# Nanobody design against a Colwellia DUF4878 protein

The target is a DUF4878 domain-containing protein from unclassified Colwellia, possibly a single domain of it.

Target sequence: MSEKQVATSFFNAIYNEKDIDKAIALSSADFKKEIEKYHTASNVARRLFNMSFDSVSLHTSAKKKQILDNYNIQVTMMIQFTGKRDGNSYKDYKKILLIKNKDQWLVDKLVED

Starting nanobody (both chains numbered sequentially): EVQLVESGGGLVQAGDSLRLSCTASGRTSSILAVAWFRQAPGKEREFVSVIVWASNRTDYADSVRGRFSISADSAKNTVYLQMNSLKPEDTAVYYCAVALPRPRVDIDVEKSYAHWGQGTQVTVSS

All structures here are computed, and every verdict on binding is a prediction drawn from a modeled interface rather than a measurement.

## Design 1

What follows from alanine in place of Val50 and Ile107, glutamine in place of Ser55 and leucine in place of Pro103? Val50 grazes target Ile67, while Ser55 and Pro103 hydrogen-bond to target Tyr71 and Asp69, respectively. Ile107, in CDR3, pairs backbones with target Lys65 and packs against target residues 65–67 and Ile73.

Predicted affinity falls sharply, and no reliable pose emerges. Lost hydrophobic bulk at 107 may contribute, but no substitution is isolated.

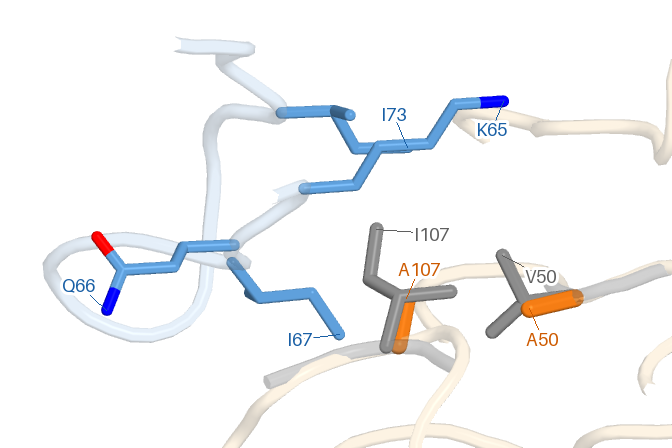
Ala107 and Ala50 overlaid on the parent pose near target Lys65, Ile67 and Ile73, with old side chains gray, new ones orange and target residues blue. Each close-up shows one of several predicted models, with close polar atoms joined by dashes; the text follows the consensus of the predictions, so the two can differ.

## Design 2

How does the nanobody fare with isoleucine in place of Thr58 and tyrosine in place of Asp106? Thr58's backbone bonds to target Lys100, and Asp106 hydrogen-bonds to target Gln66.

It is a better predicted binder and becomes the parent sequence. Ile58 keeps the backbone bond, Tyr106 lies against target Lys64 and Gln66, and binder Asp59 gains a salt bridge to target Lys100, though some other contacts lapse. The ring's broad surface may help, but the substitutions share the credit.

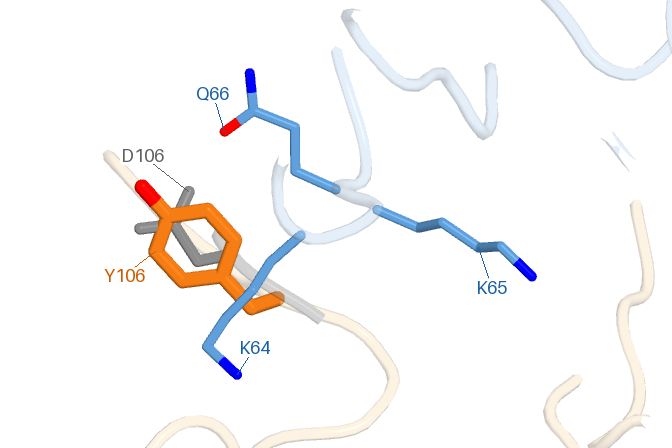
Tyrosine in place of Asp106, beside target Lys64, Lys65 and Gln66.

## Design 3

What does arginine in place of Ile107 do? The isoleucine pairs backbones with target Lys65 and nestles against target Ile67 and Ile73.

The substitution is predicted to be strongly deleterious, leaving no credible pose. A long, charged side chain probably suits this hydrophobic spot beside a lysine poorly.

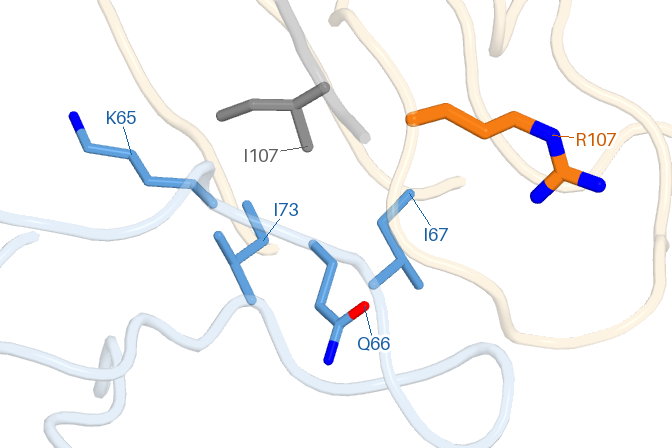
Arg107 overlaid on the parent pose, near target Lys65, Ile67 and Ile73.

## Design 4

What if arginine in place of Ile107 comes with lysine in place of Arg57? Besides Ile107's packing, this involves CDR2 contacts from Arg57 to target Asn72, Ile73 and the Lys100 backbone.

The design underperforms badly in silico and cannot be placed with confidence. Arg107 suffices for that, so little is learned about Lys57.

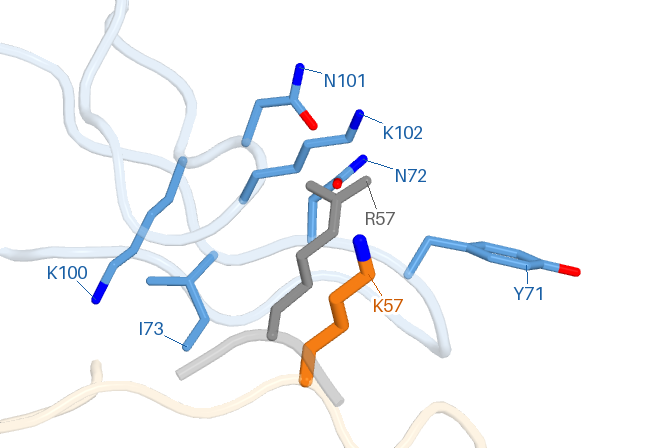
Lysine in place of Arg57, near target Asn72, Ile73 and Lys100.

## Design 5

What is the effect of tryptophan in place of Asp59, a CDR2 residue forming salt bridges with target Lys65 and Lys100?

Predicted affinity falls steeply, with no dependable pose. A bulky, neutral ring cannot balance the lysines' charge and may also crowd them.

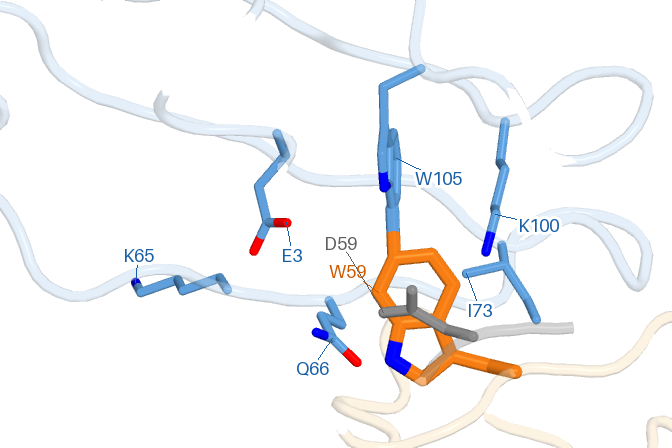
Tryptophan in place of Asp59, near target Lys65, Lys100 and Trp105.

## Design 6

How does serine in place of Arg57 compare? The arginine rests on target Ile73 and hydrogen-bonds to target Asn72 and the Lys100 backbone.

Serine outperforms it in silico and enters the parent sequence. It packs against target Asn72 and Ile73 and bonds to the backbones of target Ile73 and Lys100. A short, polar side chain plausibly lets CDR2 sit closer.

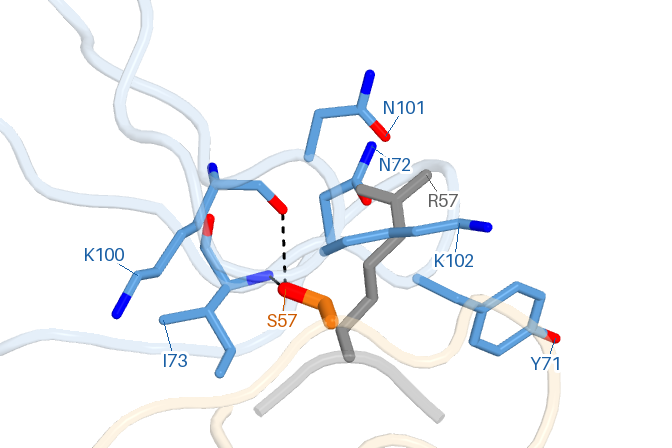
Serine in place of Arg57, near target Asn72, Ile73 and Lys100.

## Design 7

What happens with lysine in place of Ile58, whose backbone bonds to target Lys100 and Lys102 and which leans on target Asp103?

This is a poorer predicted binder. Lys58 retains those contacts, while binder Asp59 stops packing against target Lys100 and binder Arg104 gains contact with target Gln66 and Leu68. These shifts do not clearly explain the decline.

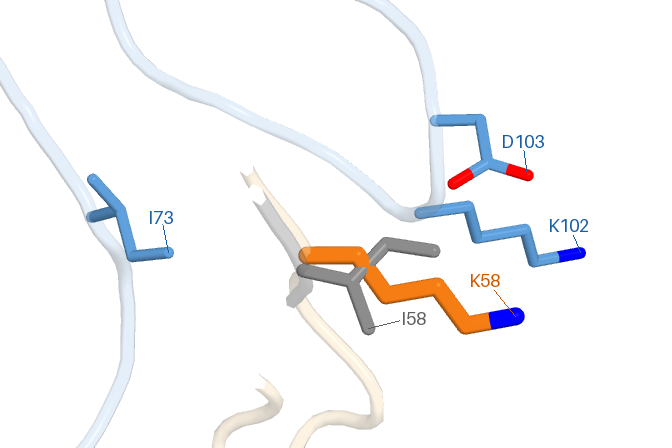
Lysine in place of Ile58, near target Lys102 and Asp103.

## Design 8

Consider isoleucine in place of Val52, valine in place of Ile58 and histidine in place of Asp59. Val52 touches target Ile67, Tyr71 and Ile73, Ile58 meets target Lys100, Lys102 and Asp103, and Asp59 bridges the target lysines. What results?

Predicted affinity falls a long way, and the pose is uncertain. Losing the negative charge at 59 is a likely, though not isolated, cause.

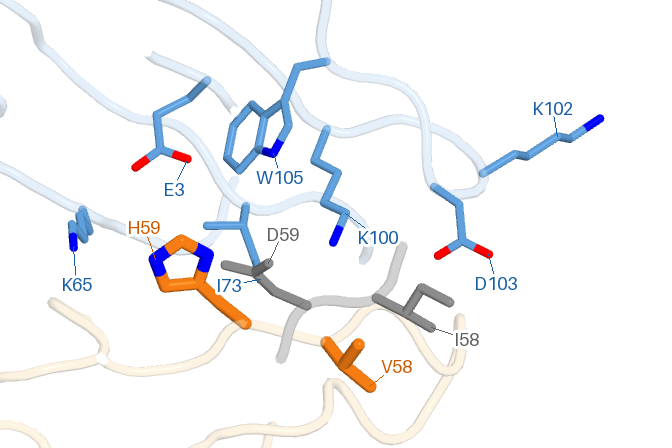
His59 and Val58 near target Lys65, Lys100, Lys102 and Asp103.

## Design 9

What about arginine in place of Ser57, threonine in place of Ile58, glycine in place of Pro103 and aspartate in place of Tyr106? Ser57 bonds to target Ile73 and Lys100, and Ile58 to target Lys100 and Lys102. Pro103 skims target Leu68, and Tyr106 covers target Lys64 and Gln66.

The result is a much poorer predicted binder. Position 57 loses its bonds to the target backbone, Thr58 keeps only the Lys100 bond, Asp106 merely hydrogen-bonds to Gln66, and Gly103 makes glancing contacts. Undoing the earlier gains probably explains most of it.

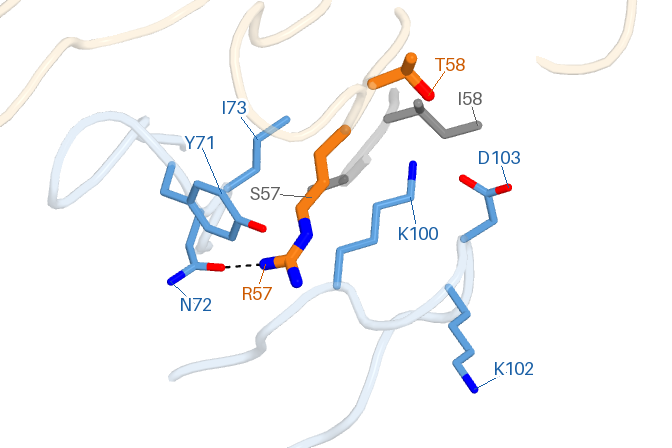
Arg57 and Thr58 near target Asn72, Ile73, Lys100 and Lys102.

## Design 10

What comes of glycine in place of Asn56, lysine in place of Ile58 and glutamate in place of Ser112? Asn56 brushes target Lys102, Ile58 contacts target Lys100, Lys102 and Asp103, and Ser112 has no lasting target contact.

Predicted affinity rises, and all three join the parent sequence. Their contacts are unchanged, but binder Ser55 gains a backbone bond to target Lys102, and binder Asp59 reaches target Trp105 while nearing the like-charged target Glu3. Since Lys58 alone underperformed, the gain presumably depends on its companions, perhaps through glycine easing the CDR2 turn.

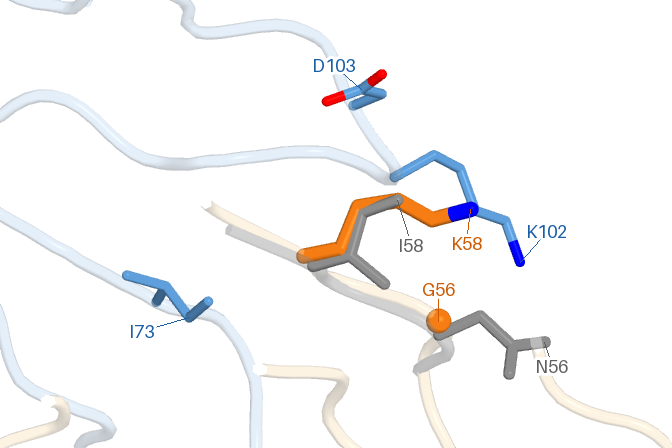
Lys58 and Gly56 near target Lys102 and Asp103.

## Design 11

Take alanine in place of Ser55, leucine in place of Ser57, tyrosine in place of Lys58 and glutamine in place of Asp108. Between them, the three CDR2 residues hydrogen-bond to target residues 71–73, Lys100 and Lys102, while Asp108 forms a salt bridge with target Lys64. How does this design do?

The set is predicted to be highly deleterious. Ala55 and Leu57 make no hydrogen bonds to the target, Tyr58 loses the pairing with target Lys102, and the salt bridge disappears. Leucine's packing apparently cannot offset so many polar losses.

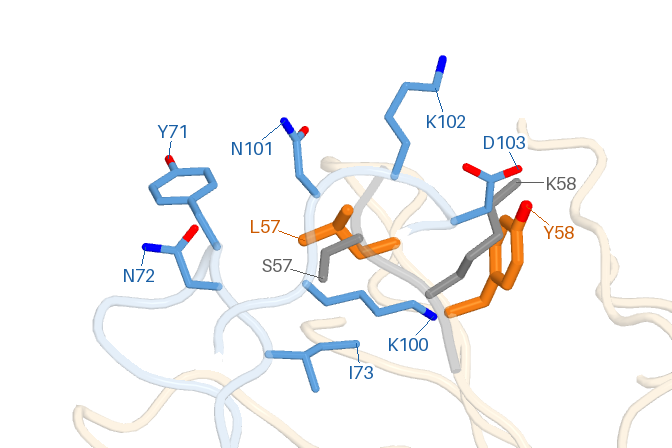
Leu57 and Tyr58 near target Ile73, Asn101, Lys102 and Asp103.

## Design 12

What changes with isoleucine in place of Val50 and lysine in place of both Arg102 and Pro103? Val50 grazes target Ile73, and the backbones of the other two bond to target Asn70 and Asp69, respectively.

The combination is predicted to be neutral, so the parent sequence stays. Ile50 also brushes target Ile67. Both backbone bonds survive, probably because they depend little on these side chains.

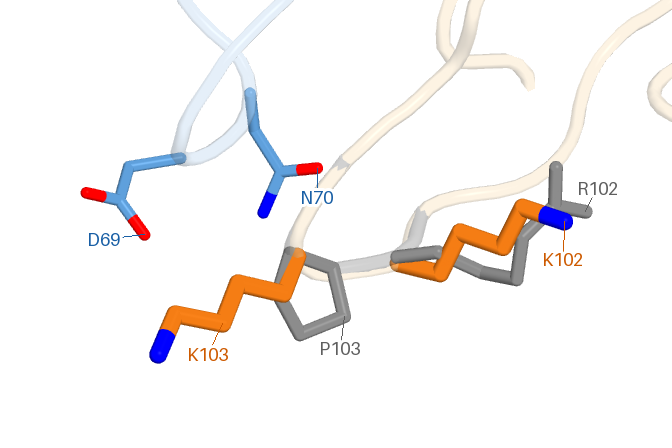
Binder Lys102 and Lys103 beside target Asp69 and Asn70.

## Design 13

What follows from alanine in place of Val52, glutamate in place of Gly56, glycine in place of Asp59 and asparagine in place of Arg104? Val52 sits on target Ile67 and Ile73, Gly56 skims target Lys102, Asp59 bridges target Lys65 and Lys100, and Arg104 contacts target Gln66 and Leu68.

The design underperforms severely in silico, without a trustworthy pose. Hydrophobic bulk and charge pairing go together, so either loss could matter.

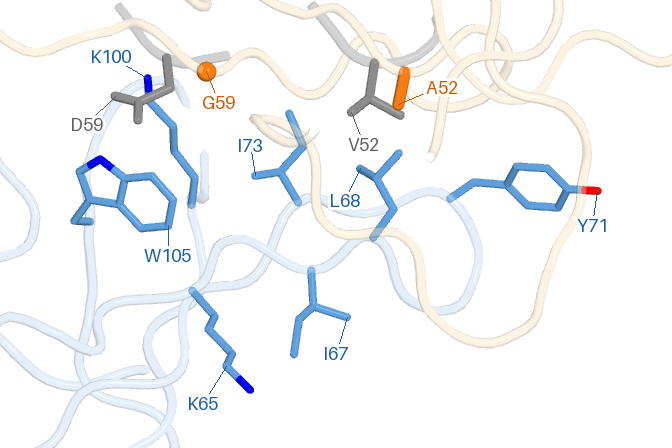
Gly59 and Ala52 near target Lys65, Ile67, Ile73 and Lys100.

## Design 14

How do aspartate in place of Ser55, tryptophan in place of Asp59 and phenylalanine in place of Arg102 fare? Ser55 bonds to target Tyr71, Asn72 and Lys102, Asp59 holds its salt bridges, and Arg102's backbone bonds to target Asn70.

Predicted affinity falls drastically, and no firm pose is found. Trp59 did the same alone and could account for it.

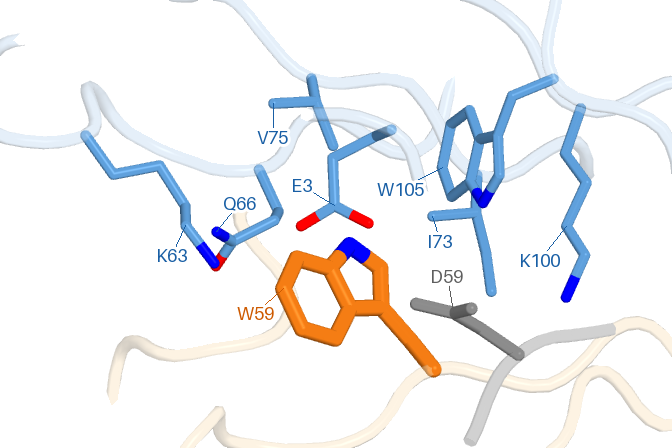
Tryptophan in place of Asp59, near target Glu3, Lys100 and Trp105.

## Design 15

What of isoleucine in place of Val50, lysine in place of Pro103 and threonine in place of Val109? The valines lightly touch target Ile73 and Lys64, respectively, and Pro103 pairs backbones with target Asp69.

Predicted affinity holds about level, and the parent sequence stands. Lys103 keeps the pairing and Thr109 hydrogen-bonds to target Lys64. That gain may be offset as binder Ile107 leaves target Ile73 and binder Asp62 approaches target Glu3.

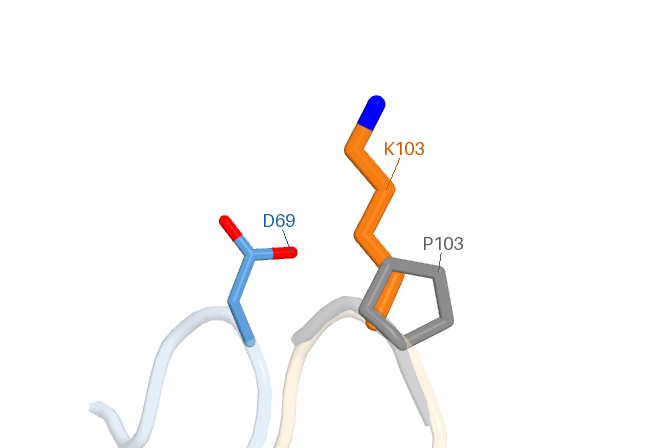
Lysine in place of Pro103, beside target Asp69.

## Design 16

What happens with histidine in place of Ser57 and Arg102, and tyrosine in place of Asp59 and Pro103? Ser57 bonds to the target backbone, Asp59 pairs with the target lysines, and the CDR3 pair bonds to target Asn70 and Asp69.

This is a far poorer predicted binder, with no convincing pose. Rings at 57 and 59 may crowd the interface and remove key polar contacts, though neither is tested separately here.

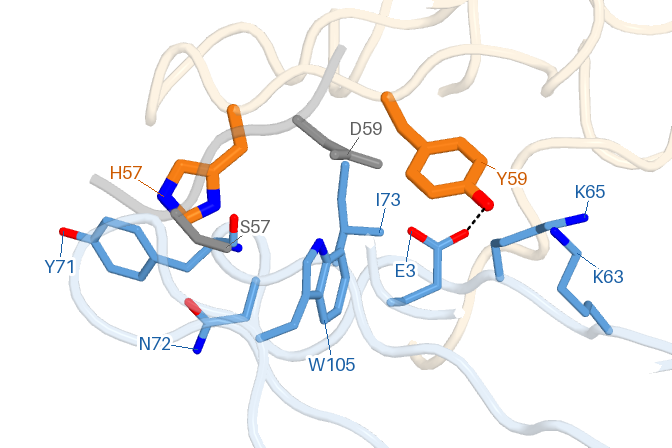
Tyr59 and His57 near target Lys65, Asn72, Ile73 and Trp105.

## Design 17

What does isoleucine in place of Val50 do alone, given valine's faint contact with target Ile73?

It is predicted to be neutral and is not adopted. Ile50 grazes target Ile67 and Ile73 while binder Ile107 loses contact with the latter, suggesting an even trade.

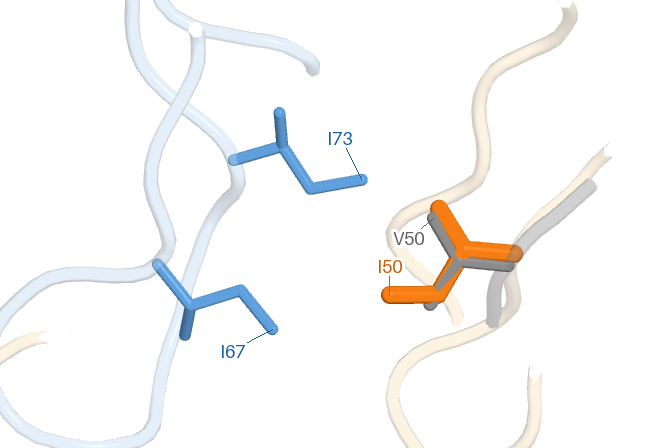
Isoleucine in place of Val50, near target Ile67 and Ile73.

## Design 18

What results from threonine in place of Val34 and Val109, isoleucine in place of Val50 and lysine in place of Pro103? Val34, in CDR1, has no persistent target contact. The others touch target Lys64, Ile73 and Asp69, respectively.

The design outperforms the parent sequence in silico and replaces it. Its contacts change as in design 15, including Thr109's bond to target Lys64. Only Thr34 separates the two, so it appears to make the difference in this background. It makes no steady target contact, and the reason remains unclear.

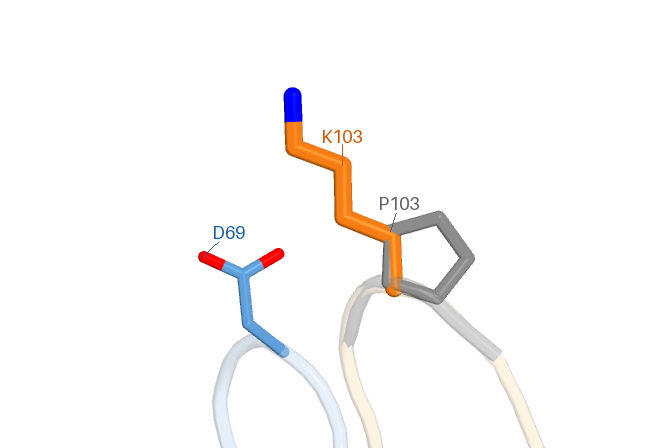
Lysine in place of Pro103, next to target Asp69.

## What the predictions favor

Design 18 is the best overall, a far better predicted binder than the start, with a confidently modeled interface.

Final sequence: EVQLVESGGGLVQAGDSLRLSCTASGRTSSILATAWFRQAPGKEREFVSIIVWASGSKDYADSVRGRFSISADSAKNTVYLQMNSLKPEDTAVYYCAVALPRKRVYIDTEKEYAHWGQGTQVTVSS

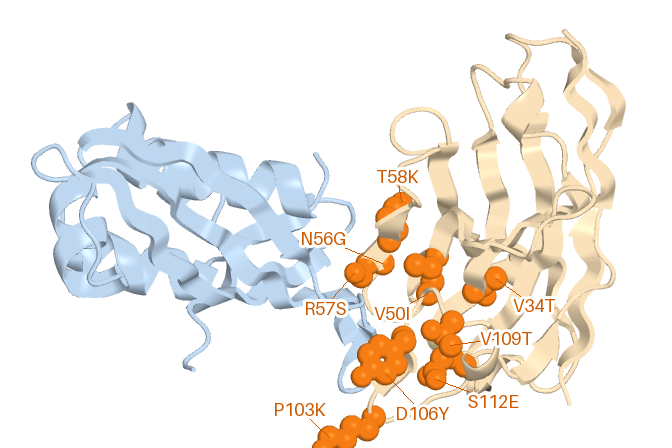
The final complex, with the target pale blue, the binder pale orange and side chains differing from the start as orange spheres.

The predictions favor a CDR3 whose backbone runs along target Lys65, Ile67 and Asp69, with hydrophobic Leu32, Val52, Val105 and Ile107 gathered on target Ile67. Tyrosine at binder position 106 suits target Lys64 and Gln66, although it was never tested alone.

In CDR2, they favor aspartate at 59 to pair with target Lys65 and Lys100, and small, hydrogen-bonding serines at 55 and 57. Position 58 works largely through its backbone, with side-chain effects that depend on context. Binder positions 50, 102 and 103 tolerate the tested isoleucine or lysine.

The clearest things to avoid are arginine at 107, tryptophan at 59 and a return to arginine at 57. Every design that replaces Asp59 or Ile107 is a far poorer predicted binder.